Scientist: The target is a Planctomycetaceae protein annotated "Signal peptide prediction": MIIQILKWIWVSPWSLVGLVIGLISCSTGGSGRRVDHTLEFQGGLACWLLERTPIGAIAITVGHVILARNQAALDFTRNHERVHVKQYEKWGPLFVPAYFLLSGIVWMRGGKAYRDNPFEVEAFAIDDPHNHRPIV

The starting antibody Fv, numbered sequentially along each chain, is: VH: EVQLLESGGGLVQPGGSLRLSCAASGFTPSKYVGMWVRQAPGKGLEWVSGIYGSSGTKVYADSVKGRFTISRDNSKNTLYLQMNSLRAEDTAVYYCAYFRITYTDETGIDIWGQGTMVTVSS VL: DIQMTQSPSTLSASVGDRVTITCRASQSIFSNLAWYQQKPGKAPKLLIYKATTLHSGVPSRFSGSGSGTEFTLTISSLQPDDFATYYCQQYLLYYTFGQGTKVEIK

Folding the sequences together gives this model.
Amino acid sequence: MIIQILKWIWVSPWSLVGLVIGLISCSTGGSGRRVDHTLEFQGGLACWLLERTPIGAIAITVGHVILARNQAALDFTRNHERVHVKQYEKWGPLFVPAYFLLSGIVWMRGGKAYRDNPFEVEAFAIDDPHNHRPIV
Amino acid sequence: EVQLLESGGGLVQPGGSLRLSCAASGFTPSKYVGMWVRQAPGKGLEWVSGIYGSSGTKVYADSVKGRFTISRDNSKNTLYLQMNSLRAEDTAVYYCAYFRITYTDETGIDIWGQGTMVTVSS
Amino acid sequence: DIQMTQSPSTLSASVGDRVTITCRASQSIFSNLAWYQQKPGKAPKLLIYKATTLHSGVPSRFSGSGSGTEFTLTISSLQPDDFATYYCQQYLLYYTFGQGTKVEIK
């Protein structure tokens, strides 16, 4: 209990932003549930926002909160997004700045900002360990 | 070429068991939602069960929960449906199907098998 | 549990007619809707996903519209190959099909 609270505090404001979006998703037709130390939300505002992302993401992690377009997207992406939760817990509030910095560096070196981002490479390794790339 | 081949259908008495198989080729089925969809004679489509790609999460319609088990063998690219405690209302054509989903897109059920008939009758 | 209701259940039309099929969800499913075509003795075929996106290889005379709770499949000029049964399907919370709309020759 106390350790979990400290992790949430450490990862804030991102966990709070995720929670607010998730609660609004529930009030706009979506649903949510607690899974271990994370919250998962689907539909509602989360679906509306995700449909409007540049890459067309079906799910996203914001701190300790996983947001998805629909229940199938949650069930399909859960293990991948949980890797991002652990990355948030390691990097704290600096995860989001670090993510974008690494995407920018990858893009400037001729790589794919999303697919070749070291944080994404780590998360994709759940699906195909043989394609794993080192963590920066 | 994308292909699905169902097998294992047939006639069975109420309370019996049957195992459906669906062999897949021409795509990577472990990265999709594998599912079974059934259609009773002269009736509409009904989703039965699904198994999700990398997560392996299994989901069931309420009408079959506790009686049916979905599974897959990634080495054989084969999807299975173990049907136990069969009832007359389970009589239908059972389609193997795949719902295409990636981290950045969802395209519905774009791969369907030919169906295998399951008849539950005395 | 999300209920999907189609109307009409049966529709008679002639070649060249504009055909409209409606699908209503019991709660908002946003754009999480697909349309399928099924001919007797055959497996269903995906026509439209995300409510409005035409699946590859599907003729442009098919179109989808709507969001939230009410959705429409339109065939702008009915062809002989289009006489079939059409199903809508939600994928917000698992999967539910409508009861089907049979399009018959007049």
């Amino acid at each position: 209990m106390i350790i979990q609270i400290l992790k949430w505090i450490w990862v804030s404001p991102w966990s709070l932003v995720g929670l607010v979006i998730g609660l609004i998703s529930c009030s706009t037709g979506g649903s949510g549930r607690r899974v271990d130390h994370t919250l998962e939300f689907q539909g509602g505002l989360a679906c509306w926002l995700l449909e409007r992302t540049p890459i067309g993401a079906i799910a996203i992690t914001v701190g300790h909160v996983i947001l998805a377009r629909n229940q199938a997207a949650l069930d399909f992406t859960r293990n991948h997004e949980r890797v991002h939760v652990k990355q948030y817990e390691k990097w704290g509030p600096l995860f989001v700045p670090a993510y974008f910095l690494l995407s920018g560096i990858v893009w400037m070196r001729g790589g794919k900002a999303y697919r070749d981002n070291p944080f994404e490479v780590e998360a994709f390794a759940i699906d195909d360990p043989h394609n794993h790339r080192p963590i920066v | 070429e994308v292909q699905l081949l169902e097998s294992g259908g047939g006639l069975v008495q109420p309370g019996g068991s049957l195992r459906l198989s669906c062999a897949a080729s021409g795509f990577t089925p472990s990265k999709y939602v594998g599912m079974w969809v059934r259609q009773a004679p002269g009736k509409g489509l009904e989703w039965v069960s699904g198994i999700y790609g990398s997560s392996g999460t299994k989901v069931y319609a309420d009408s079959v929960k506790g009686r049916f088990t979905i599974s897959r063998d990634n080495s054989k690219n084969t999807l299975y449906l173990q049907m136990n405690s069969l009832r007359a209302e389970d009589t239908a054509v059972y389609y193997c199907a795949y719902f295409r989903i990636t981290y950045t897109d969802e395209t519905g059920i774009d791969i369907w098998g030919q169906g295998t008939m399951v008849t539950v009758s005395s | 549990d999300i209920q999907m209701t189609q109307s009409p259940s049966t529709l008679s039309a002639s070649v060249g007619d504009r055909v409209t099929i409606t699908c209503r969800a019991s709660q908002s499913i946003f754009s999480n809707l697909a349309w399928y075509q099924q001919k007797p003795g055959k497996a269903p075929k995906l026509l439209i996903y995300k409510a409005t996106t035409l699946h590859s290889g599907v003729p442009s005379r098919f179109s989808g519209s709507g969001s939230g709770t009410e959705f429409t499949l339109t065939i702008s000029s009915l062809q002989p190959d289009d006489f079939a049964t059409y199903y809508c399907q939600q994928y917000l919370l698992y999967y539910t099909f409508g009861q089907g709309t049979k399009v018959e020759i007049k």

Colleague: All structures and mutation effects here come from computational prediction, not measurement.

Scientist: Is heavy T104G a neutral change as far as binding goes?

Colleague: No, it's predicted to be highly detrimental. This CDR-H3 threonine lightly touches target I55 through I58 and Y114. Glycine only grazes G56, and neighbouring heavy Y103 loses its backbone hydrogen bond to target I58. Glycine's flexibility may unsettle the loop.

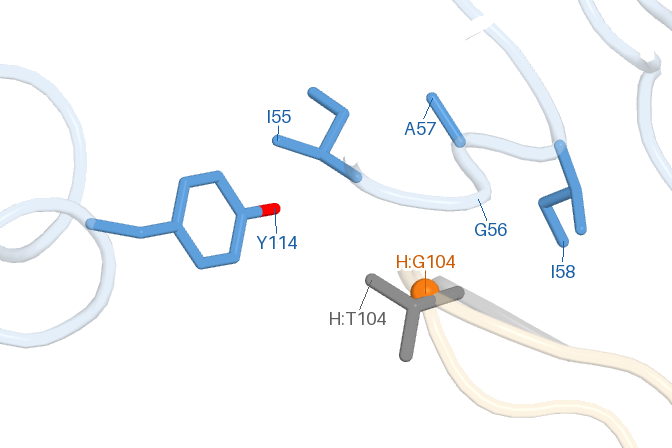
Heavy T104G beside target I55, G56, A57, I58 and Y114, with the old side chain gray, the new orange and the target blue. Throughout, dashed lines are the polar contacts of just the one model drawn; the discussion ignores those that don't recur across predictions.

Scientist: Characterise the effect of heavy Y32F.

Colleague: Neutral: predicted binding is about the same. The CDR-H1 tyrosine only brushes target F76 and phenylalanine makes no lasting contact, so the hydroxyl seems dispensable. We keep the starting baseline.

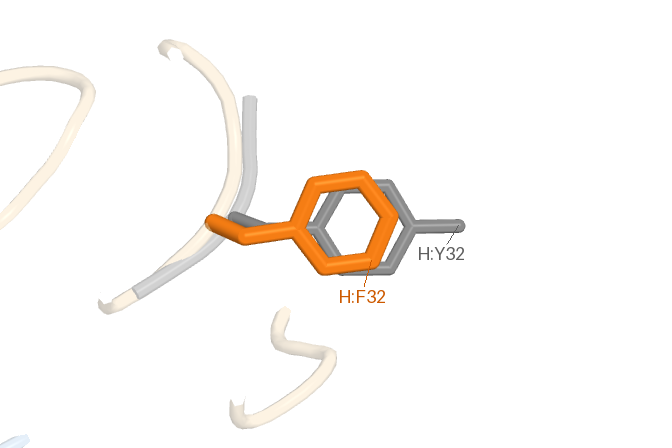
Heavy Y32F, with no target residue close enough to show.

Scientist: Estimate whether light L93M improves, impairs or maintains binding.

Colleague: It's predicted to improve it, and becomes the baseline. Both side chains rest against target Q71 from CDR-L3, while heavy I101 gains contact with target A73. Flexible methionine may let the loops settle better, though the local contacts show no clear cause.

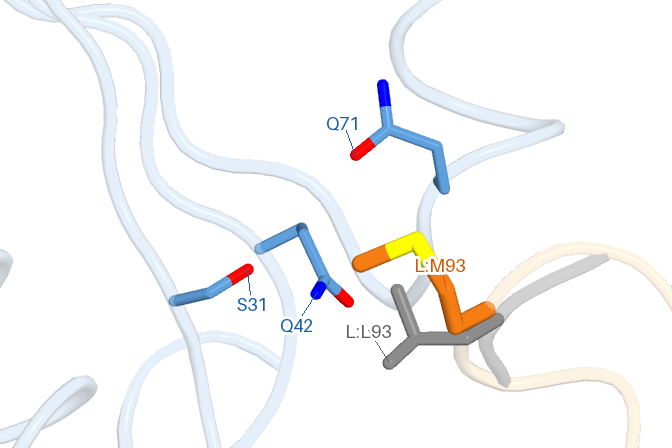
Light L93M with target S31, Q42 and Q71.

Scientist: Tell me whether heavy Y52I affects binding.

Colleague: It seems to: modelled binding improves, so it joins the baseline. In CDR-H2, tyrosine lies against target A72 and D75; isoleucine also engages F76. Heavy S54 trades its hydrogen bond with target D127 for one to F76's backbone. A compact hydrophobic side chain may fit this helix better.

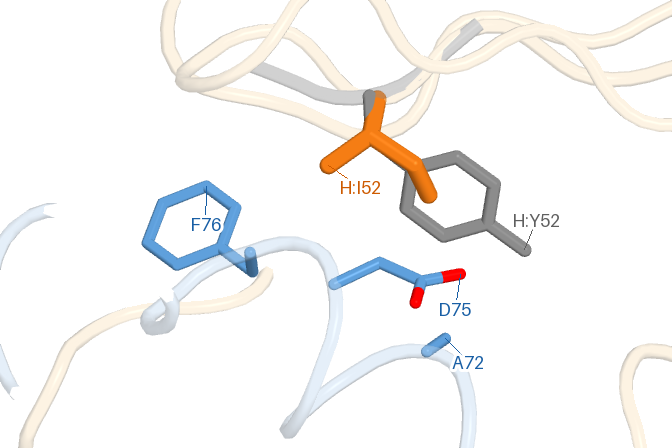
Heavy Y52I with target A72, D75 and F76.

Scientist: True or false: light K50Q strengthens binding.

Colleague: False; predicted binding is essentially unchanged. The CDR-L2 lysine sits near the similarly charged target R69, and glutamine just skims R69 and E51. Any relief of repulsion may be offset as heavy S54 and S55 lose hydrogen bonds to the target backbone. Lysine stays.

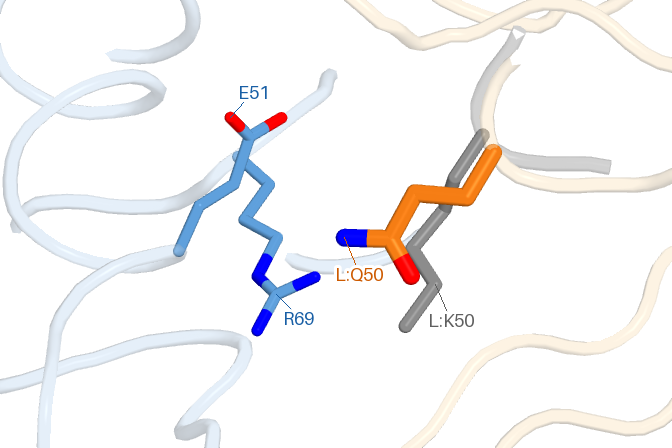
Light K50Q with target E51 and R69.

Scientist: Is heavy S30L a neutral change?

Colleague: Yes, it's predicted to be neutral, and isn't kept. Serine in CDR-H1 grazes target N131 and leucine grazes F76, probably too little contact for the added hydrophobic surface to matter.

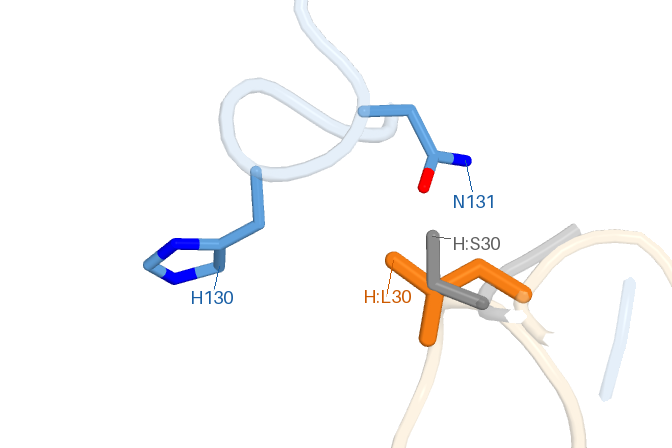
Heavy S30L near target H130 and N131.

Scientist: How would you characterise heavy I101V?

Colleague: Neutral in the predictions, so isoleucine stays. It nestles against target I58, A73 and F76 from CDR-H3, whereas shorter valine holds only F76. New packing of heavy T104 on target Y114 and light Y94 on target A72 may compensate.

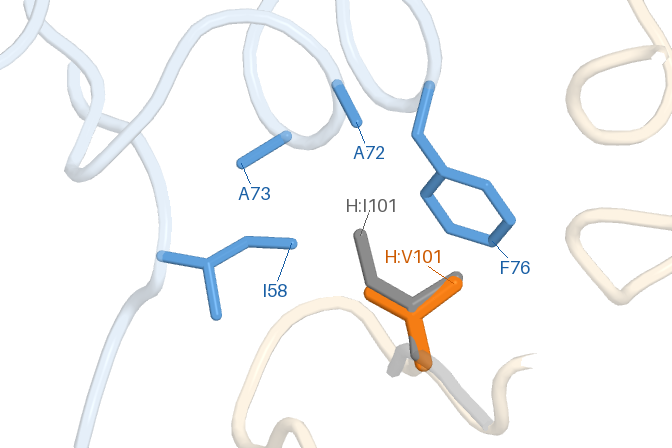
Heavy I101V with target I58, A72, A73 and F76.

Scientist: Would you estimate that heavy Y32E/T104G improves, impairs or maintains binding?

Colleague: It's predicted to impair it severely. In the baseline, heavy Y32 has no stable contact and heavy T104 leans on target I55. The mutant can't be placed reliably, so its contacts are unknown. T104G was damaging alone and could explain this, but Y32E's share is unresolved.

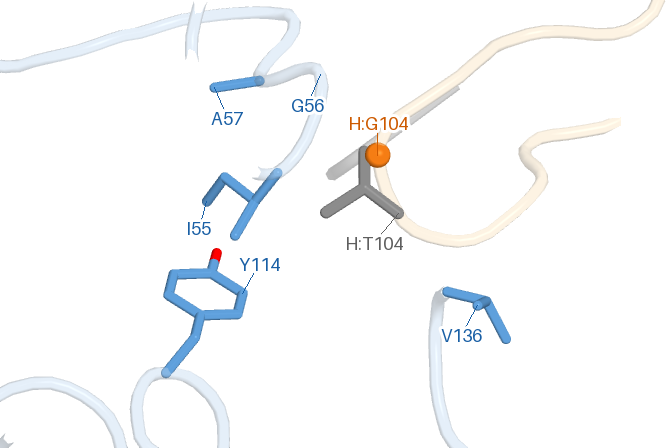
Heavy T104G, overlaid on the baseline's pose, with target I55, G56, A57, Y114 and V136.

Scientist: Does heavy T104L affect binding?

Colleague: It doesn't appear to in the model, so threonine remains. Leucine keeps the contact with target I55 and adds Y114, while heavy S54 and S55 lose their backbone partners on the target. Considering glycine too, I infer that this position needs a side chain, but not necessarily a hydroxyl.

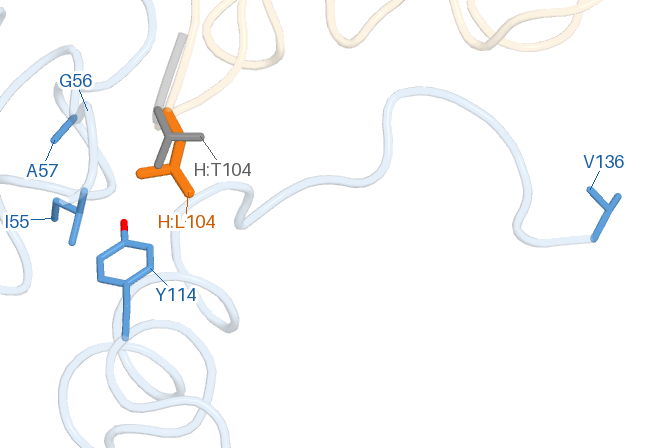
Heavy T104L with target I55, G56, A57, Y114 and V136.

Scientist: True or false: heavy Y103Q with light L92Y strengthens binding.

Colleague: True, predicted binding improves, and both enter the baseline. Heavy Q103 retains tyrosine's backbone bond to target I58 and its packing against T77, H80 and F124, but gives up F76 and a hydrogen bond to D127.

Light L92 lay against target Q42 and N70. Tyrosine instead rests on G43 and hydrogen-bonds to the backbones of G29 and G44, preserving the backbone bond to Q71. Glycines leave their backbone accessible, which may suit a long, polar-tipped ring. Neither mutation can take sole credit.

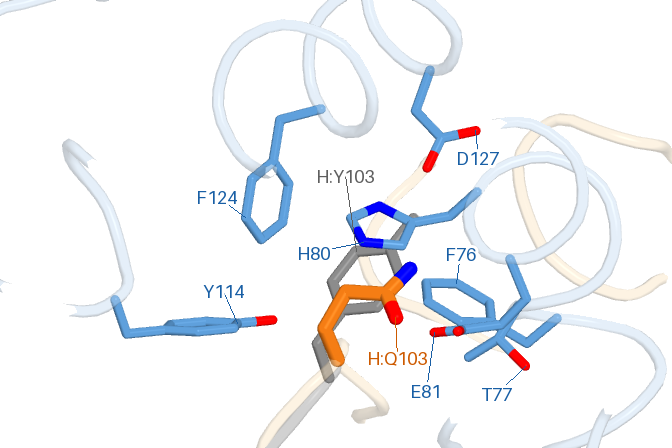
Heavy Y103Q with target F76, T77, H80, E81, Y114, F124 and D127.

Scientist: Is light Y95R neutral for binding?

Colleague: No, it's predicted to be detrimental. Either residue in this CDR-L3 position scarcely reaches target A72. With arginine, though, heavy T57, heavy E106 and light Y94 lose their packing on target D75, I58 and A72, respectively. The ring may support the surrounding loops.

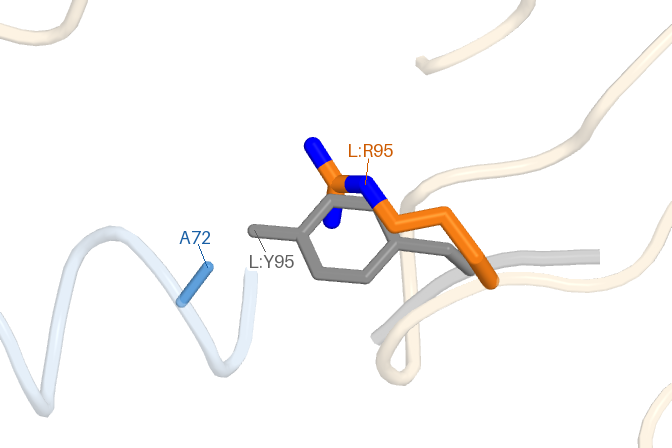
Light Y95R near target A72.

Scientist: Characterise the effect of light Y92H.

Colleague: Unfavourable: predicted binding suffers. Histidine keeps the backbone bond to target Q71 but loses the contacts with G29, G43 and G44, even as light F30 picks up packing on G29 and G43. The shorter ring probably can't reach tyrosine's hydrogen-bond partners.

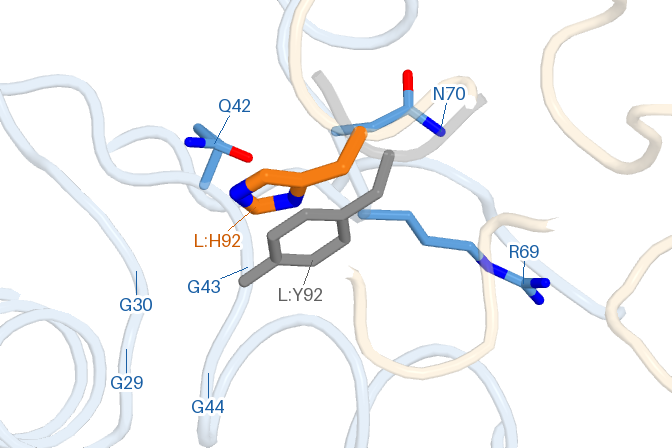
Light Y92H with target G29, G30, Q42, G43, G44, R69 and N70.

Scientist: What's your estimate for heavy Q103K: improved, impaired or maintained binding?

Colleague: Likely maintained, by the prediction, so glutamine stays. Lysine preserves glutamine's contacts and adds a salt bridge to target E81, plus hydrogen bonds to Y114 and the A59 backbone. Heavy T104 loses its packing on target Y114. The cost of stripping water from a charge may cancel the gains.

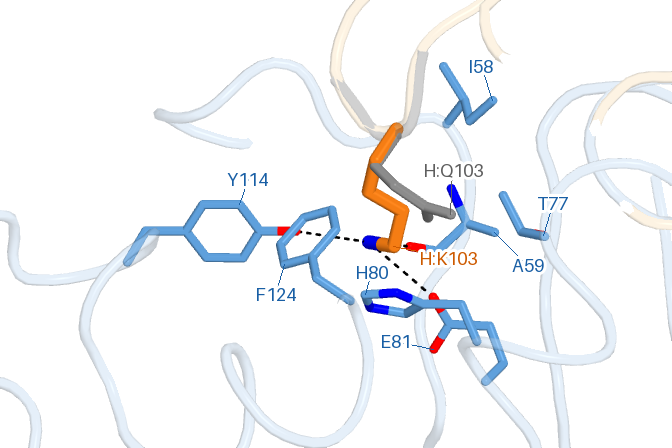
Heavy Q103K with target I58, A59, T77, H80, E81, Y114 and F124.

Scientist: Tell me whether heavy S55D with light Y94L affects binding.

Colleague: It seems to: modelled binding weakens. Heavy S55 in CDR-H2 only brushes target D75 and N79, and aspartate gains a hydrogen bond to N79. Light Y94 lies against target Q71 and A72 and hydrogen-bonds to D75, whereas leucine merely grazes Q71. Light Y92 and M93 also lose hold of Q71. That loosening is a plausible cause, but so is placing an acid near D75.

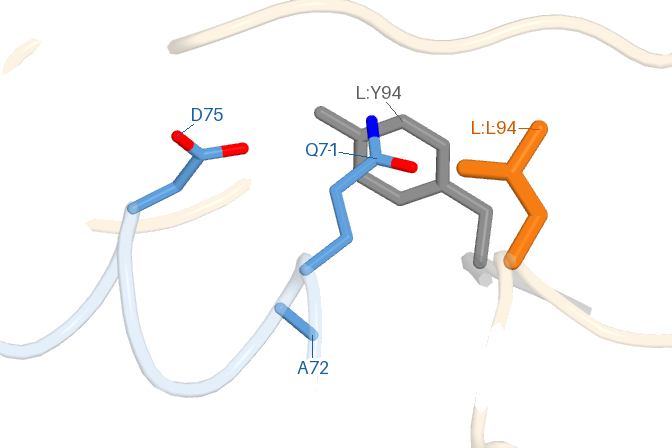
Light Y94L with target Q71, A72 and D75.

Scientist: True or false: heavy D105L/E106K strengthens binding.

Colleague: False; predicted binding gets far weaker. In CDR-H3, D105 skims target G56 and I58, while E106 rests on I58 and hydrogen-bonds to N70. No trustworthy arrangement emerges for the mutant. Removing both acids and adding a positive charge near target R69 may be unfavourable, but the mutations can't be separated.

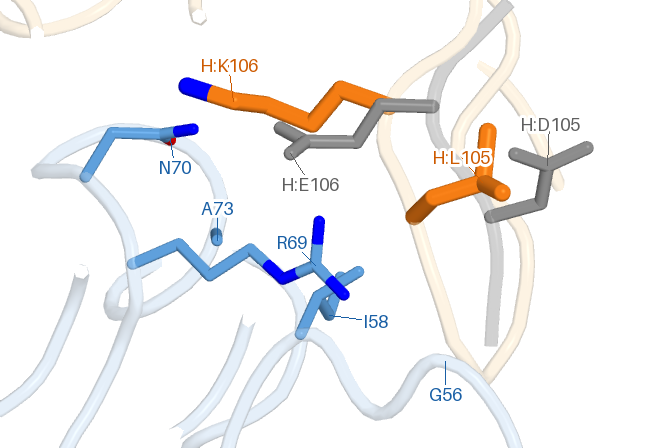
Heavy D105L/E106K, overlaid on the baseline's pose, with target G56, I58, R69, N70 and A73.

Scientist: Is heavy S54N a neutral change?

Colleague: Yes, neutral in the model, so it isn't adopted. The CDR-H2 serine hardly reaches target D127; asparagine hydrogen-bonds to it and meets F76. These polar contacts may do little more than replace bonds to water.

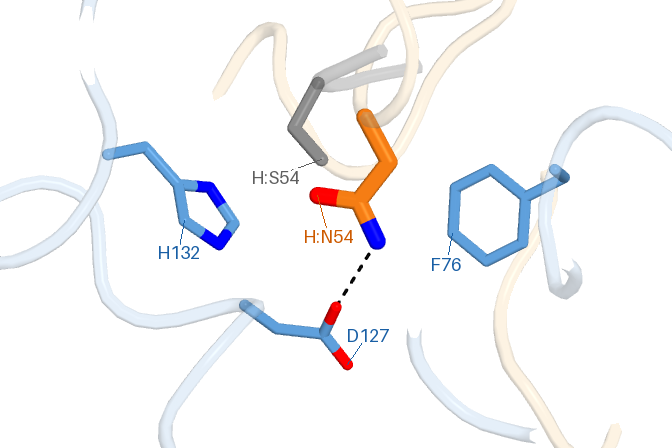
Heavy S54N with target F76, D127 and H132.

Scientist: Which design comes out best overall?

Colleague: The one carrying heavy Y52I/Y103Q and light L92Y/L93M, predicted to bind far better than the start, with a confidently modelled interface: VH: EVQLLESGGGLVQPGGSLRLSCAASGFTPSKYVGMWVRQAPGKGLEWVSGIIGSSGTKVYADSVKGRFTISRDNSKNTLYLQMNSLRAEDTAVYYCAYFRITQTDETGIDIWGQGTMVTVSS VL: DIQMTQSPSTLSASVGDRVTITCRASQSIFSNLAWYQQKPGKAPKLLIYKATTLHSGVPSRFSGSGSGTEFTLTISSLQPDDFATYYCQQYYMYYTFGQGTKVEIK

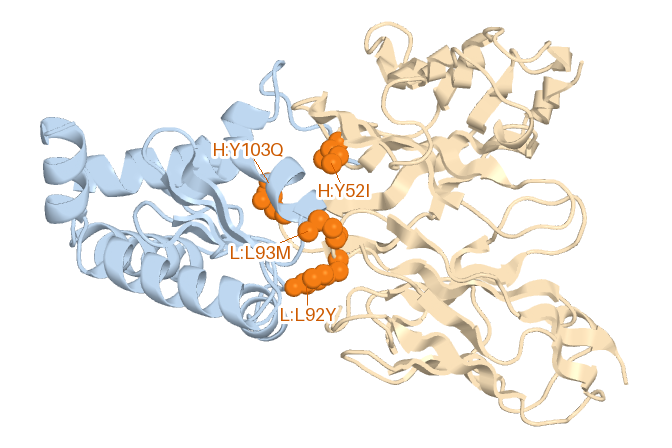
The final complex, target pale blue and binder pale orange, with mutated side chains as orange spheres.

Scientist: What does this target want from a binder?

Colleague: The predictions favour compact hydrophobic side chains at heavy 52 and 101 against target A72, A73 and F76. In the light chain, they favour tyrosine at 92 for the glycine-rich loops, methionine at 93 against target Q71, and retaining Y94 and Y95.

Heavy 103 should keep its backbone bond to target I58 and reach T77, H80 and F124; glutamine and lysine serve about equally. Heavy 104 accepts threonine or leucine against target I55. Heavy E106 and light N32 hold target N70 by hydrogen bonds, while light F30 covers target G44 and C47.

The predictions argue against glycine at heavy 104, histidine at light 92, arginine at light 95, and the pairings heavy D105L/E106K and heavy S55D with light Y94L. Extra contacts alone, as at heavy 54, need not improve predicted binding.